An exposed tyrosine on a helix is the landmark of this site on the DUF4180 domain-containing protein from Leptospira adleri. Around it lie a second tyrosine, a polar loop and several charged side chains.

Target sequence: MKEIMTEKGMFALFQEGEIYLEDPNSFLEAAYSTSSETMIFSKSNFHEKFYDLRSGFAGEILQKIANYKLRMIILGDFSEYNSKSFQDFIYESNQSGKVIFASDLEEALKLLR

Starting minibinder, 91 residues: HRRRRRRRLREELAGYTLEELEALHRRTRRELYQVMKRYGLTDVAYEKFAKRDKALEKVNAEDNEELRAELLMQLIEDLRQAIEEVRRANQ

In silico complex, binder last:
């Protein structure tokens, strides 16, 4: 994990392969590894079930983010997830400004609140 | 002694904004996790945080800022006591 300074504060950047987020416990380990309230992950850092909304995994992570007043950025190409339910989920998440799905950090910074 | 600690905490944190209290709360939660990790206790860490997560939900639902700040100070004091207990039990 590397802390980087941005126009919106210091963020904790996790590289691909640096962490594998497969349950809420692994997410909390990431969150407690830094003093930053904003974490940047790659799409591949999350277990594939995160992107299957029926698993409930995304909901658990988002609840913890809201409860702990954190922010999260997930960088990657999400075009393969073209169901209406996932498209609505990404849209609503990006509108909140607290959990951002984006292709790169510059785009994410524009959406982050 | 709990009342005395709570009064001292209020005096210590007098003038803190709600944002500053939230930041202190996050730092204190991280400290508890790191202390437990140091002593190999991460397997029970999530149970310790589960109780406190419910309390935090109540804090986040409280619209009265003065009461929310008071509840945050109570959470911070509780976390500091938990840190002391872990350190004392594992010295």
């Amino acid at each position: 994990m590397k802390e980087i300074m941005t126009e919106k504060g210091m963020f904790a950047l996790f590289q691909e392969g640096e962490i594998y987020l497969e349950d809420p416990n692994s997410f909390l380990e990431a969150a407690y590894s830094t003093s930053s309230e904003t974490m940047i992950f790659s799409k591949s850092n999350f277990h594939e079930k995160f992107y299957d909304l029926r698993s409930g995994f995304a909901g658990e992570i988002l609840q913890k983010i809201a409860n702990y007043k954190l922010r999260m950025i997930i960088l990657g190409d999400f075009s393969e997830y073209n169901s209406k339910s996932f498209q609505d989920f990404i849209y609503e998440s990006n509108q909140s400004g607290k959990v951002i799905f984006a292709s790169d950090l510059e785009e994410a910074l524009k959406l982050l609140r | 002694h709990r009342r005395r600690r709570r009064r001292r905490l209020r005096e210590e944190l007098a003038g803190y904004t709600l944002e500053e209290l939230e930041a202190l709360h996050r730092r204190t939660r991280r400290e508890l996790y790191q202390v437990m990790k140091r002593y190999g206790l991460t397997d029970v860490a999530y149970e310790k945080f589960a109780k406190r997560d419910k309390a935090l939900e109540k804090v986040n639902a409280e619209d009265n800022e003065e009461l929310r700040a008071e509840l945050l100070m109570q959470l911070i004091e509780d976390l500091r006591q938990a840190i002391e207990e872990v350190r004392r039990a594992n010295q």

All the structures and binding changes here come from computer prediction, and none is a lab measurement. At the start, binder helix 2 runs past the landmark, target Tyr32, and the loop that follows it, while helix 3 reaches target Lys64, Asn67 and Tyr68. Every swap is made in the binder, on the best design so far, which I call the baseline.

## Step 1: positions 29 and 56

Swapping Arg29 to His and Leu56 to Pro is computed to be strongly unfavorable. In the baseline, Arg29 on helix 2 hydrogen-bonds and packs with target Tyr32 and Tyr68, while Leu56 on helix 3 rests against target Asn67 and Tyr68. The variant cannot be placed reliably on the target. Proline is a natural suspect because it disrupts helices, but the pair cannot be separated here.

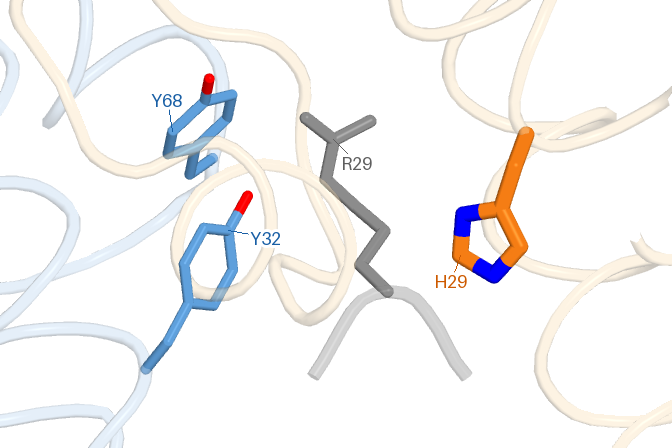
Arg29 to His, overlaid on the earlier pose, with the old side chain gray, the new one orange and target Tyr32 and Tyr68 blue. These views use one predicted model apiece and draw its polar contacts as dashes; a bond that most other predictions lack is treated as absent in the text.

## Step 2: positions 53 and 61

Asp53 to Glu with Ala61 to Glu, both on helix 3, scores above the baseline. Glu53 keeps the salt bridge to target Lys64 but gives up the aspartate's contacts with target Asn67 and Tyr68. Position 61 makes no lasting contact either way. Helix 2 gains packing on target Ser33 and Ser35, although its Arg29 loses the hydrogen bonds to the tyrosines. The longer acid may let the binder settle differently, but neither swap is isolated. Both carry forward.

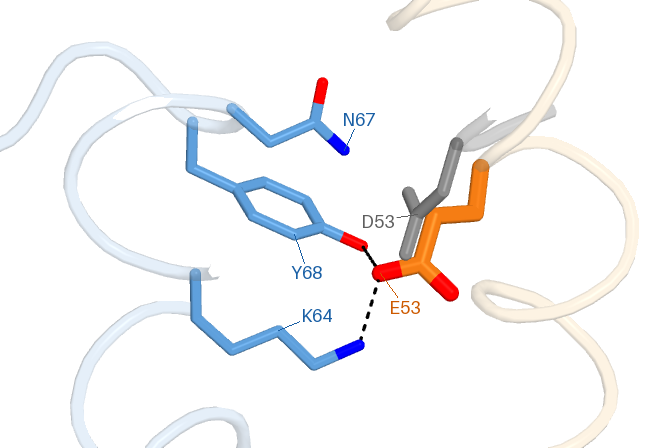
Asp53 to Glu, with target Lys64, Asn67 and Tyr68.

## Step 3: position 22

With Glu22 to His, the design is predicted to bind more weakly. Glu22, on helix 2, lies against target Lys69 and forms a salt bridge with it, whereas histidine finds no stable partner. Losing the complementary charge is the likely cost.

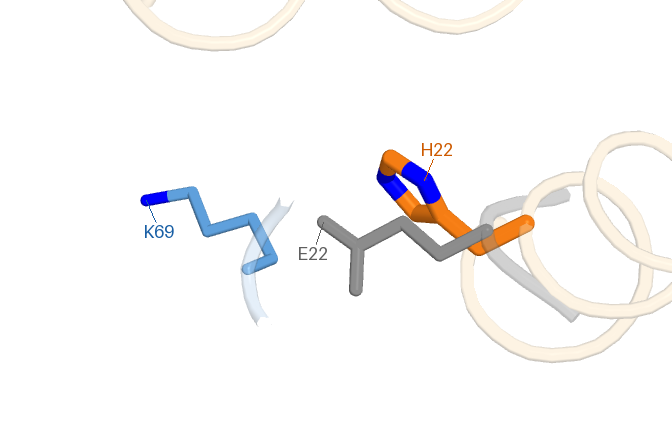
Glu22 to His, beside target Lys69.

## Step 4: positions 53 and 56

Glu53 to Asp plus Leu56 to Trp scores far below the baseline. The old residues supply the salt bridge to target Lys64 and packing on target Asn67 and Tyr68, and the variant has no dependable binding mode. A shorter acid and a much bulkier neighbor one turn away could both disturb this patch.

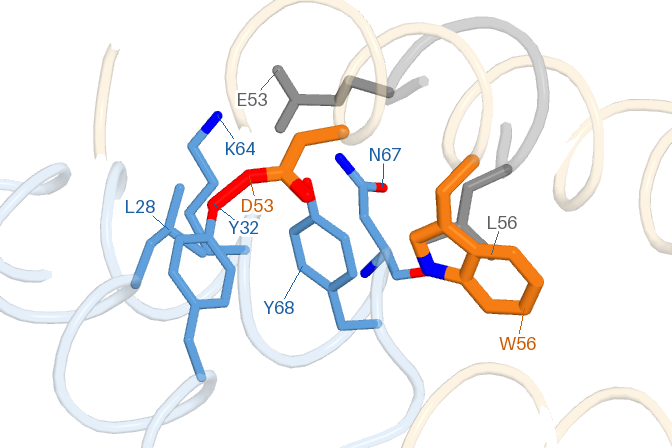
Glu53 to Asp and Leu56 to Trp, with target Tyr32, Lys64, Asn67 and Tyr68.

## Step 5: positions 26 and 33

Arg26 to His together with Tyr33 to His is predicted to weaken binding greatly. Arg26 reaches the target loop, hydrogen-bonding to the Ser35 backbone and pairing with Glu37. Binder Tyr33 hydrogen-bonds to target Glu29 and covers target Tyr32 and Ser33. No convincing complex emerges, perhaps because histidines lack the reach of these helix 2 residues.

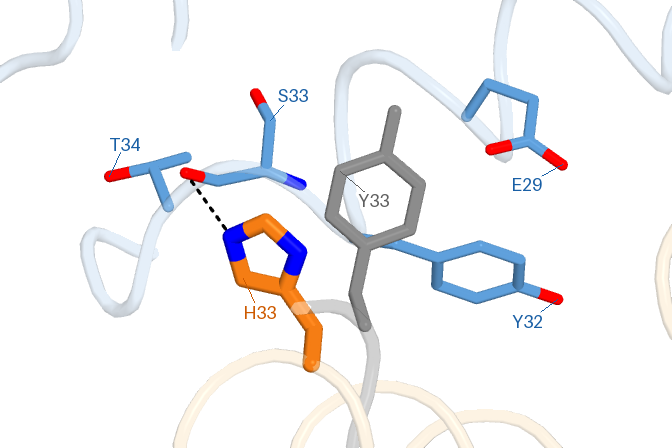
Tyr33 to His, with target Glu29, Tyr32, Ser33 and Thr34.

## Step 6: position 30

Arg30 to Ser is computed to be favorable. The arginine, on helix 2, lies along target Ser33, Thr34 and Ser35, and serine still touches Thr34 and Ser35. Binder Gln34 gains a hydrogen bond to the target Ser33 backbone, while binder Glu53 and Glu57 pick up a hydrogen bond and packing, respectively, with target Asn67. A small side chain may let the helix sit more comfortably against the loop. Ser30 joins the baseline.

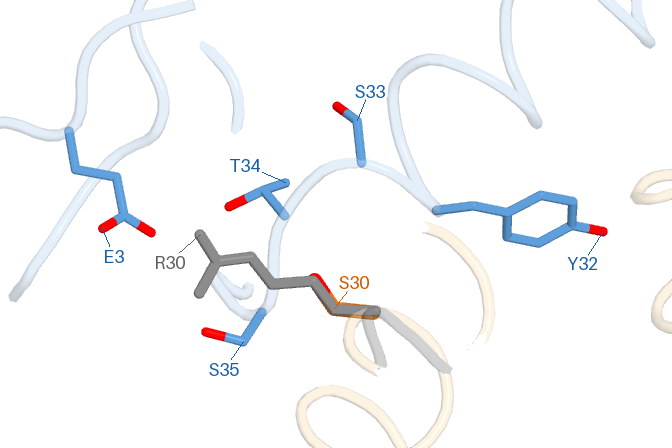
Arg30 to Ser, with target Tyr32, Ser33, Thr34 and Ser35.

## Step 7: position 60

The swap of Asn60 to Thr scores far below the baseline. This helix 3 position trades a hydrogen bond with target Lys69 for one with the target Asn67 backbone. Binder Glu53 also loses its packing on target Lys64 and its bond to Asn67, and binder Arg29 comes off target Tyr32. The shorter, branched threonine may find its partner only by shifting the wider interface.

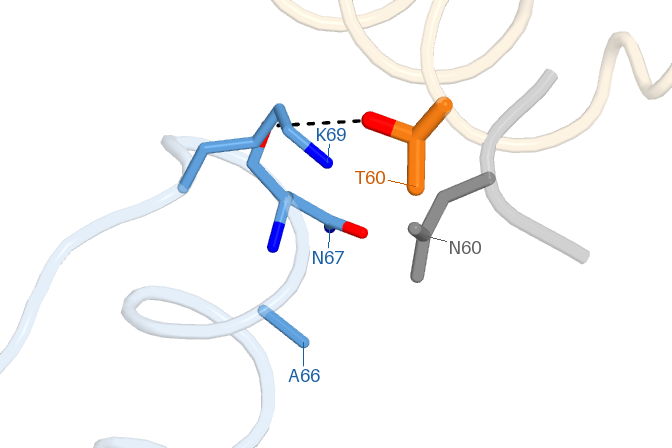
Asn60 to Thr, with target Ala66, Asn67 and Lys69.

## Step 8: positions 49 and 56

Combining Phe49 to Leu with Leu56 to Met is computed to be very unfavorable. Leu49 still meets target Tyr32, but Met56 only grazes target Tyr68, where leucine was packed. Several binder contacts with target Asn67 disappear, though Asn60 of the binder gains one. Losing the aromatic ring, loosening the fit at 56, or both could be responsible.

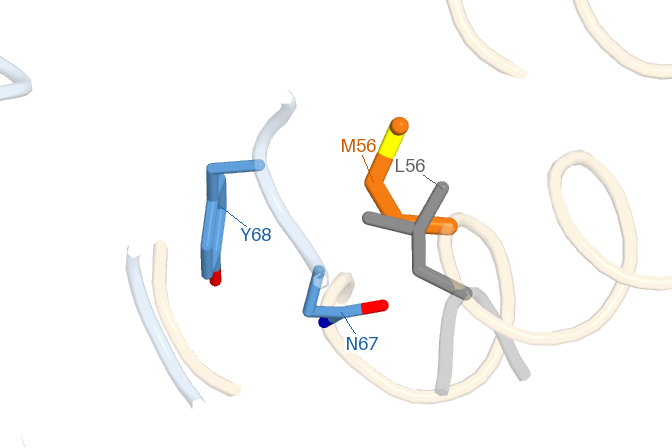
Leu56 to Met, with target Asn67 and Tyr68.

## Step 9: positions 26 and 46

A variant with Arg26 to Asn and Tyr46 to Leu is predicted to bind much more weakly. In the baseline, Arg26 holds the target loop at Ser35 and Glu37, and Tyr46 on helix 3 leans on target Leu28. The variant's placement is too uncertain to read contacts from. Asparagine lacks arginine's length and charge, which may matter, but the leucine could contribute too.

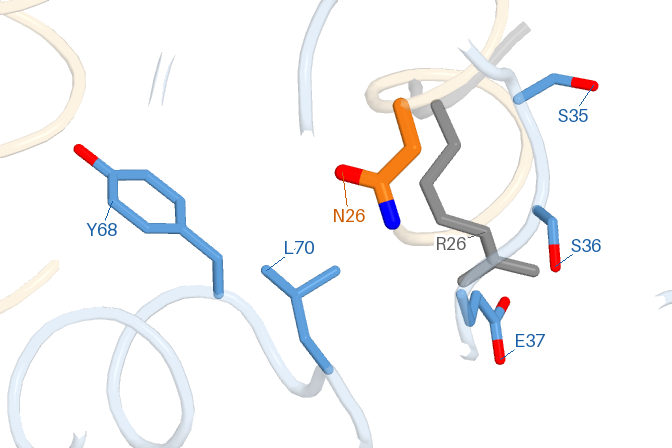
Arg26 to Asn, with target Ser35, Ser36 and Glu37.

## Step 10: position 53

Glu53 to Leu scores far below the baseline. Glutamate forms a salt bridge with target Lys64 and a hydrogen bond with target Asn67, while leucine turns to target Leu28, Tyr32 and Tyr68. Binder Arg68, on helix 4, also lets go of target Asn67 and Lys69. The added hydrophobic packing apparently cannot repay the lost polar contacts.

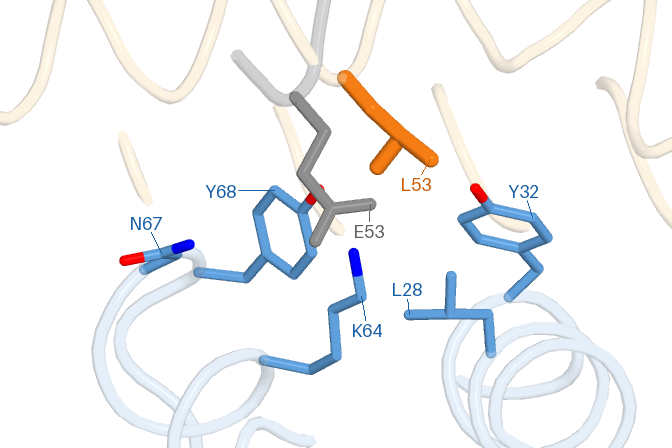
Glu53 to Leu, with target Leu28, Tyr32, Lys64, Asn67 and Tyr68.

## Step 11: position 42

Thr42 to Asp, on helix 3, is computed to be unfavorable. Neither residue touches the target consistently, and the only contact lost is the hydrogen bond from binder Glu53 to target Asn67. The local contacts do not explain this result.

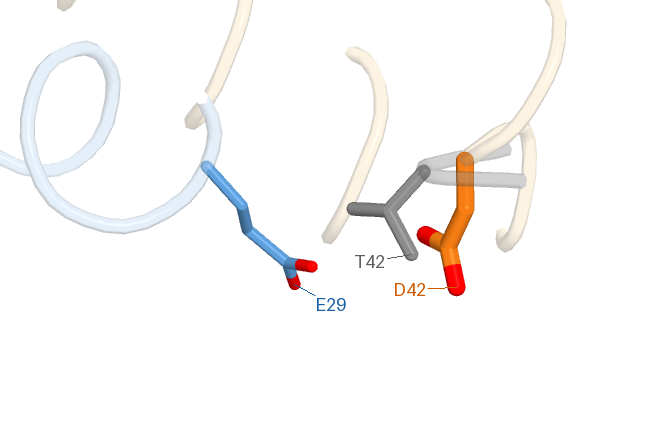
Thr42 to Asp, with target Glu29.

## Step 12: positions 25 and 60

With His25 to Gln and Asn60 to Leu, predicted binding is much weaker. His25 on helix 2 only brushes target Tyr68, whereas Asn60 hydrogen-bonds to target Lys69, which a leucine side chain cannot do. That makes position 60 the likelier cause, though with paired swaps and no trustworthy pose it remains a guess.

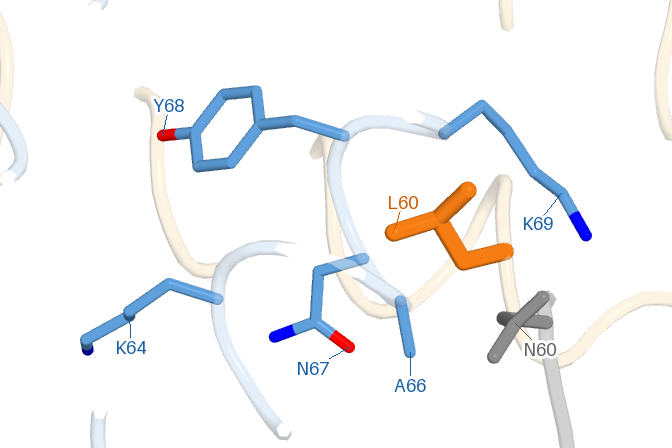
Asn60 to Leu, overlaid on the earlier pose, with target Asn67, Tyr68 and Lys69.

## Step 13: position 53

Changing Glu53 to Trp is computed to be highly unfavorable. The indole spreads over target Leu28, Ala31, Tyr32 and Tyr68, but the links to target Lys64 and Asn67 are gone. Binder Glu57 and Arg68 lose contacts with that asparagine as well. As with leucine, covering hydrophobic surface seems a poor exchange for glutamate's interactions.

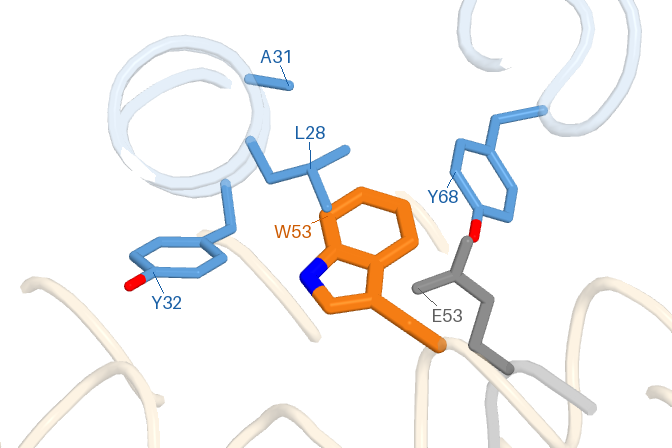
Glu53 to Trp, with the old binder overlaid on the new pose, near target Leu28, Ala31, Tyr32 and Tyr68.

## Step 14: positions 29 and 30

Arg29 to Lys alongside Ser30 to Asp scores far below the baseline. Arg29 lies against target Tyr32 and Tyr68, and Ser30 against target Thr34 and Ser35, but the variant settles into no clear pose. Lysine keeps the charge without the flat guanidinium group that suits aromatic rings, and aspartate may be awkward so close to the loop. Either could hurt.

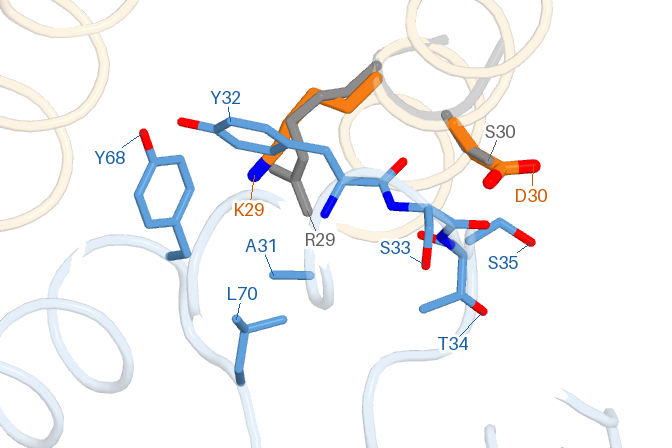
Arg29 to Lys and Ser30 to Asp, overlaid on the earlier pose, with target Tyr32, Thr34, Ser35 and Tyr68.

## Step 15: position 53

With Glu53 to Asp alone, the design is predicted to bind much more weakly. Aspartate hydrogen-bonds to target Tyr32 and Tyr68 instead of engaging target Lys64 and Asn67, and binder Arg68 loses its hold on target Asn67 and Lys69. The charge is unchanged, so length appears to matter. Since Glu61 is still present, this also suggests that Glu53 contributes to the gain in step 2.

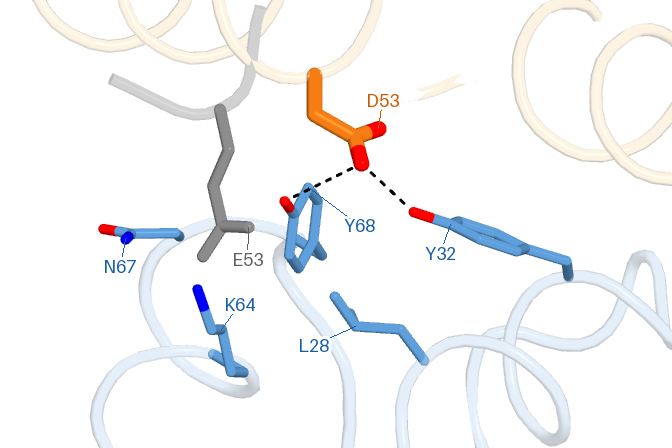
Glu53 to Asp, with target Tyr32, Lys64, Asn67 and Tyr68.

## Step 16: position 29

Arg29 to His by itself scores below the baseline. Histidine keeps the contact with target Tyr32 but not Tyr68, and binder Ser30, Gln34 and Phe49 lose contacts too. Arginine probably spans the tyrosines better. The drop is milder than in step 1, consistent with proline adding harm there, although the baselines differ.

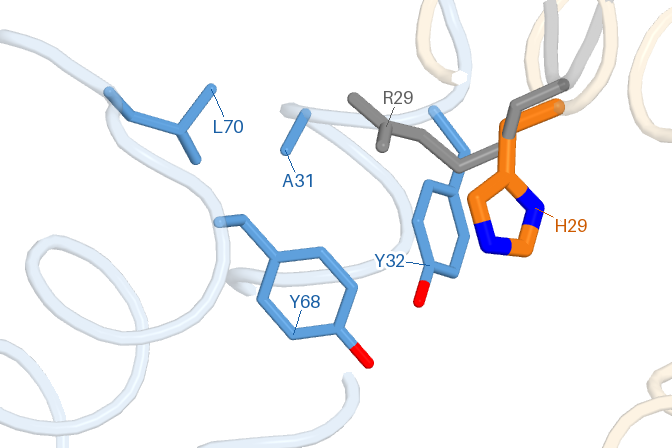
Arg29 to His, with target Ala31, Tyr32, Tyr68 and Leu70.

## Step 17: position 46

After Tyr46 to Met, the design is predicted to bind more tightly. Tyrosine touches target Leu28, whereas methionine lies along target Asn25, Glu29 and Tyr32. A flexible, unbranched chain may follow that helix face better than a rigid ring. The gain comes even though binder Glu53 loses its hydrogen bond to target Asn67 and binder Arg68 nears the like charge of target Lys69. Met46 carries forward.

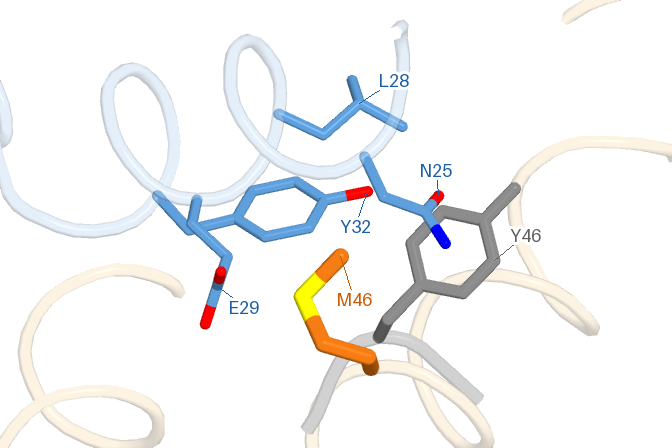
Tyr46 to Met, with target Asn25, Leu28, Glu29 and Tyr32.

## Step 18: positions 53 and 56

Glu53 to Asp with Leu56 to Met is computed to be unfavorable. Here aspartate keeps the salt bridge to target Lys64 and hydrogen-bonds to target Tyr68, which Met56 also touches. However, binder Asn60 moves from target Lys69 to Asn67, and binder Arg68 loses its bond and packing there. The salt bridge alone thus seems insufficient, and glutamate may also set a spacing that suits its neighbors, though Met56 could share the blame.

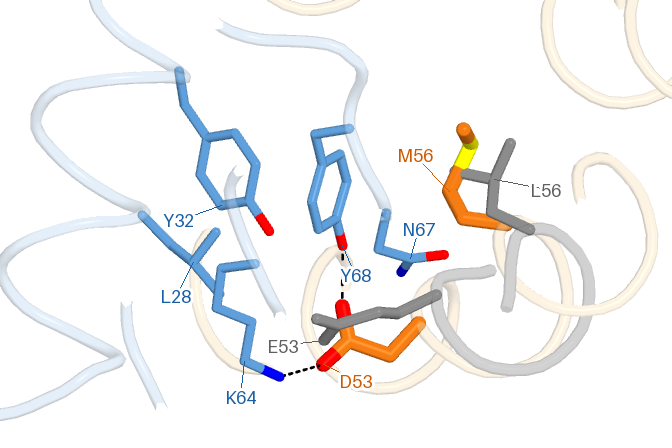
Glu53 to Asp and Leu56 to Met, with target Lys64, Asn67 and Tyr68.

## What this target wants

The best design combines Arg30 to Ser, Tyr46 to Met, Asp53 to Glu and Ala61 to Glu. It scores far above the start, and its interface is predicted with confidence.

Final sequence: HRRRRRRRLREELAGYTLEELEALHRRTRSELYQVMKRYGLTDVAMEKFAKREKALEKVNEEDNEELRAELLMQLIEDLRQAIEEVRRANQ

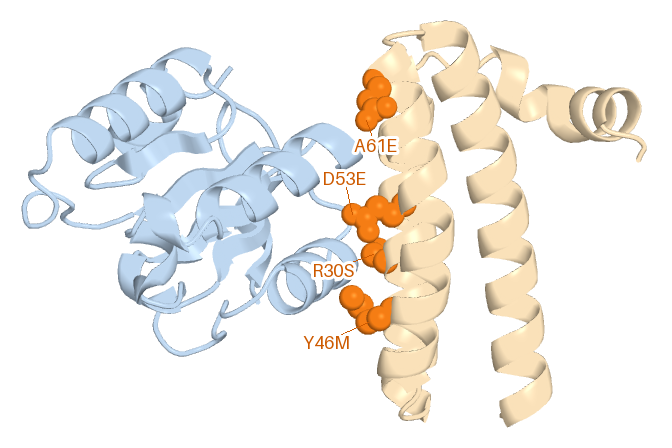
The final complex, with the target pale blue, the binder pale orange and the side chains that differ from the start as orange spheres.

The predictions favor a binder that surrounds target Tyr32 and Tyr68 with well-fitted side chains: arginine at 29, flexible methionine at 46, aromatics at 33 and 49, and leucine at 56. The evidence for the last three is less direct, since they are only changed in paired swaps.

Around that center, they favor polar residues of suitable length. Binder Glu53 facing target Lys64 is the clearest case, with binder Glu22 and Asn60 serving target Lys69. Along the target loop, a small serine is preferred at 30, while the long Arg26, also tested only in pairs, reaches target Ser35 and Glu37.

They argue against hydrophobic residues or a shorter acid at 53, removing the charge at 22, histidine at 29, threonine at 60, aspartate at 42 and, probably, proline or extra bulk at 56. At this site, even a conservative swap can cost a great deal of predicted binding, so check what happens to the neighbors' contacts as well.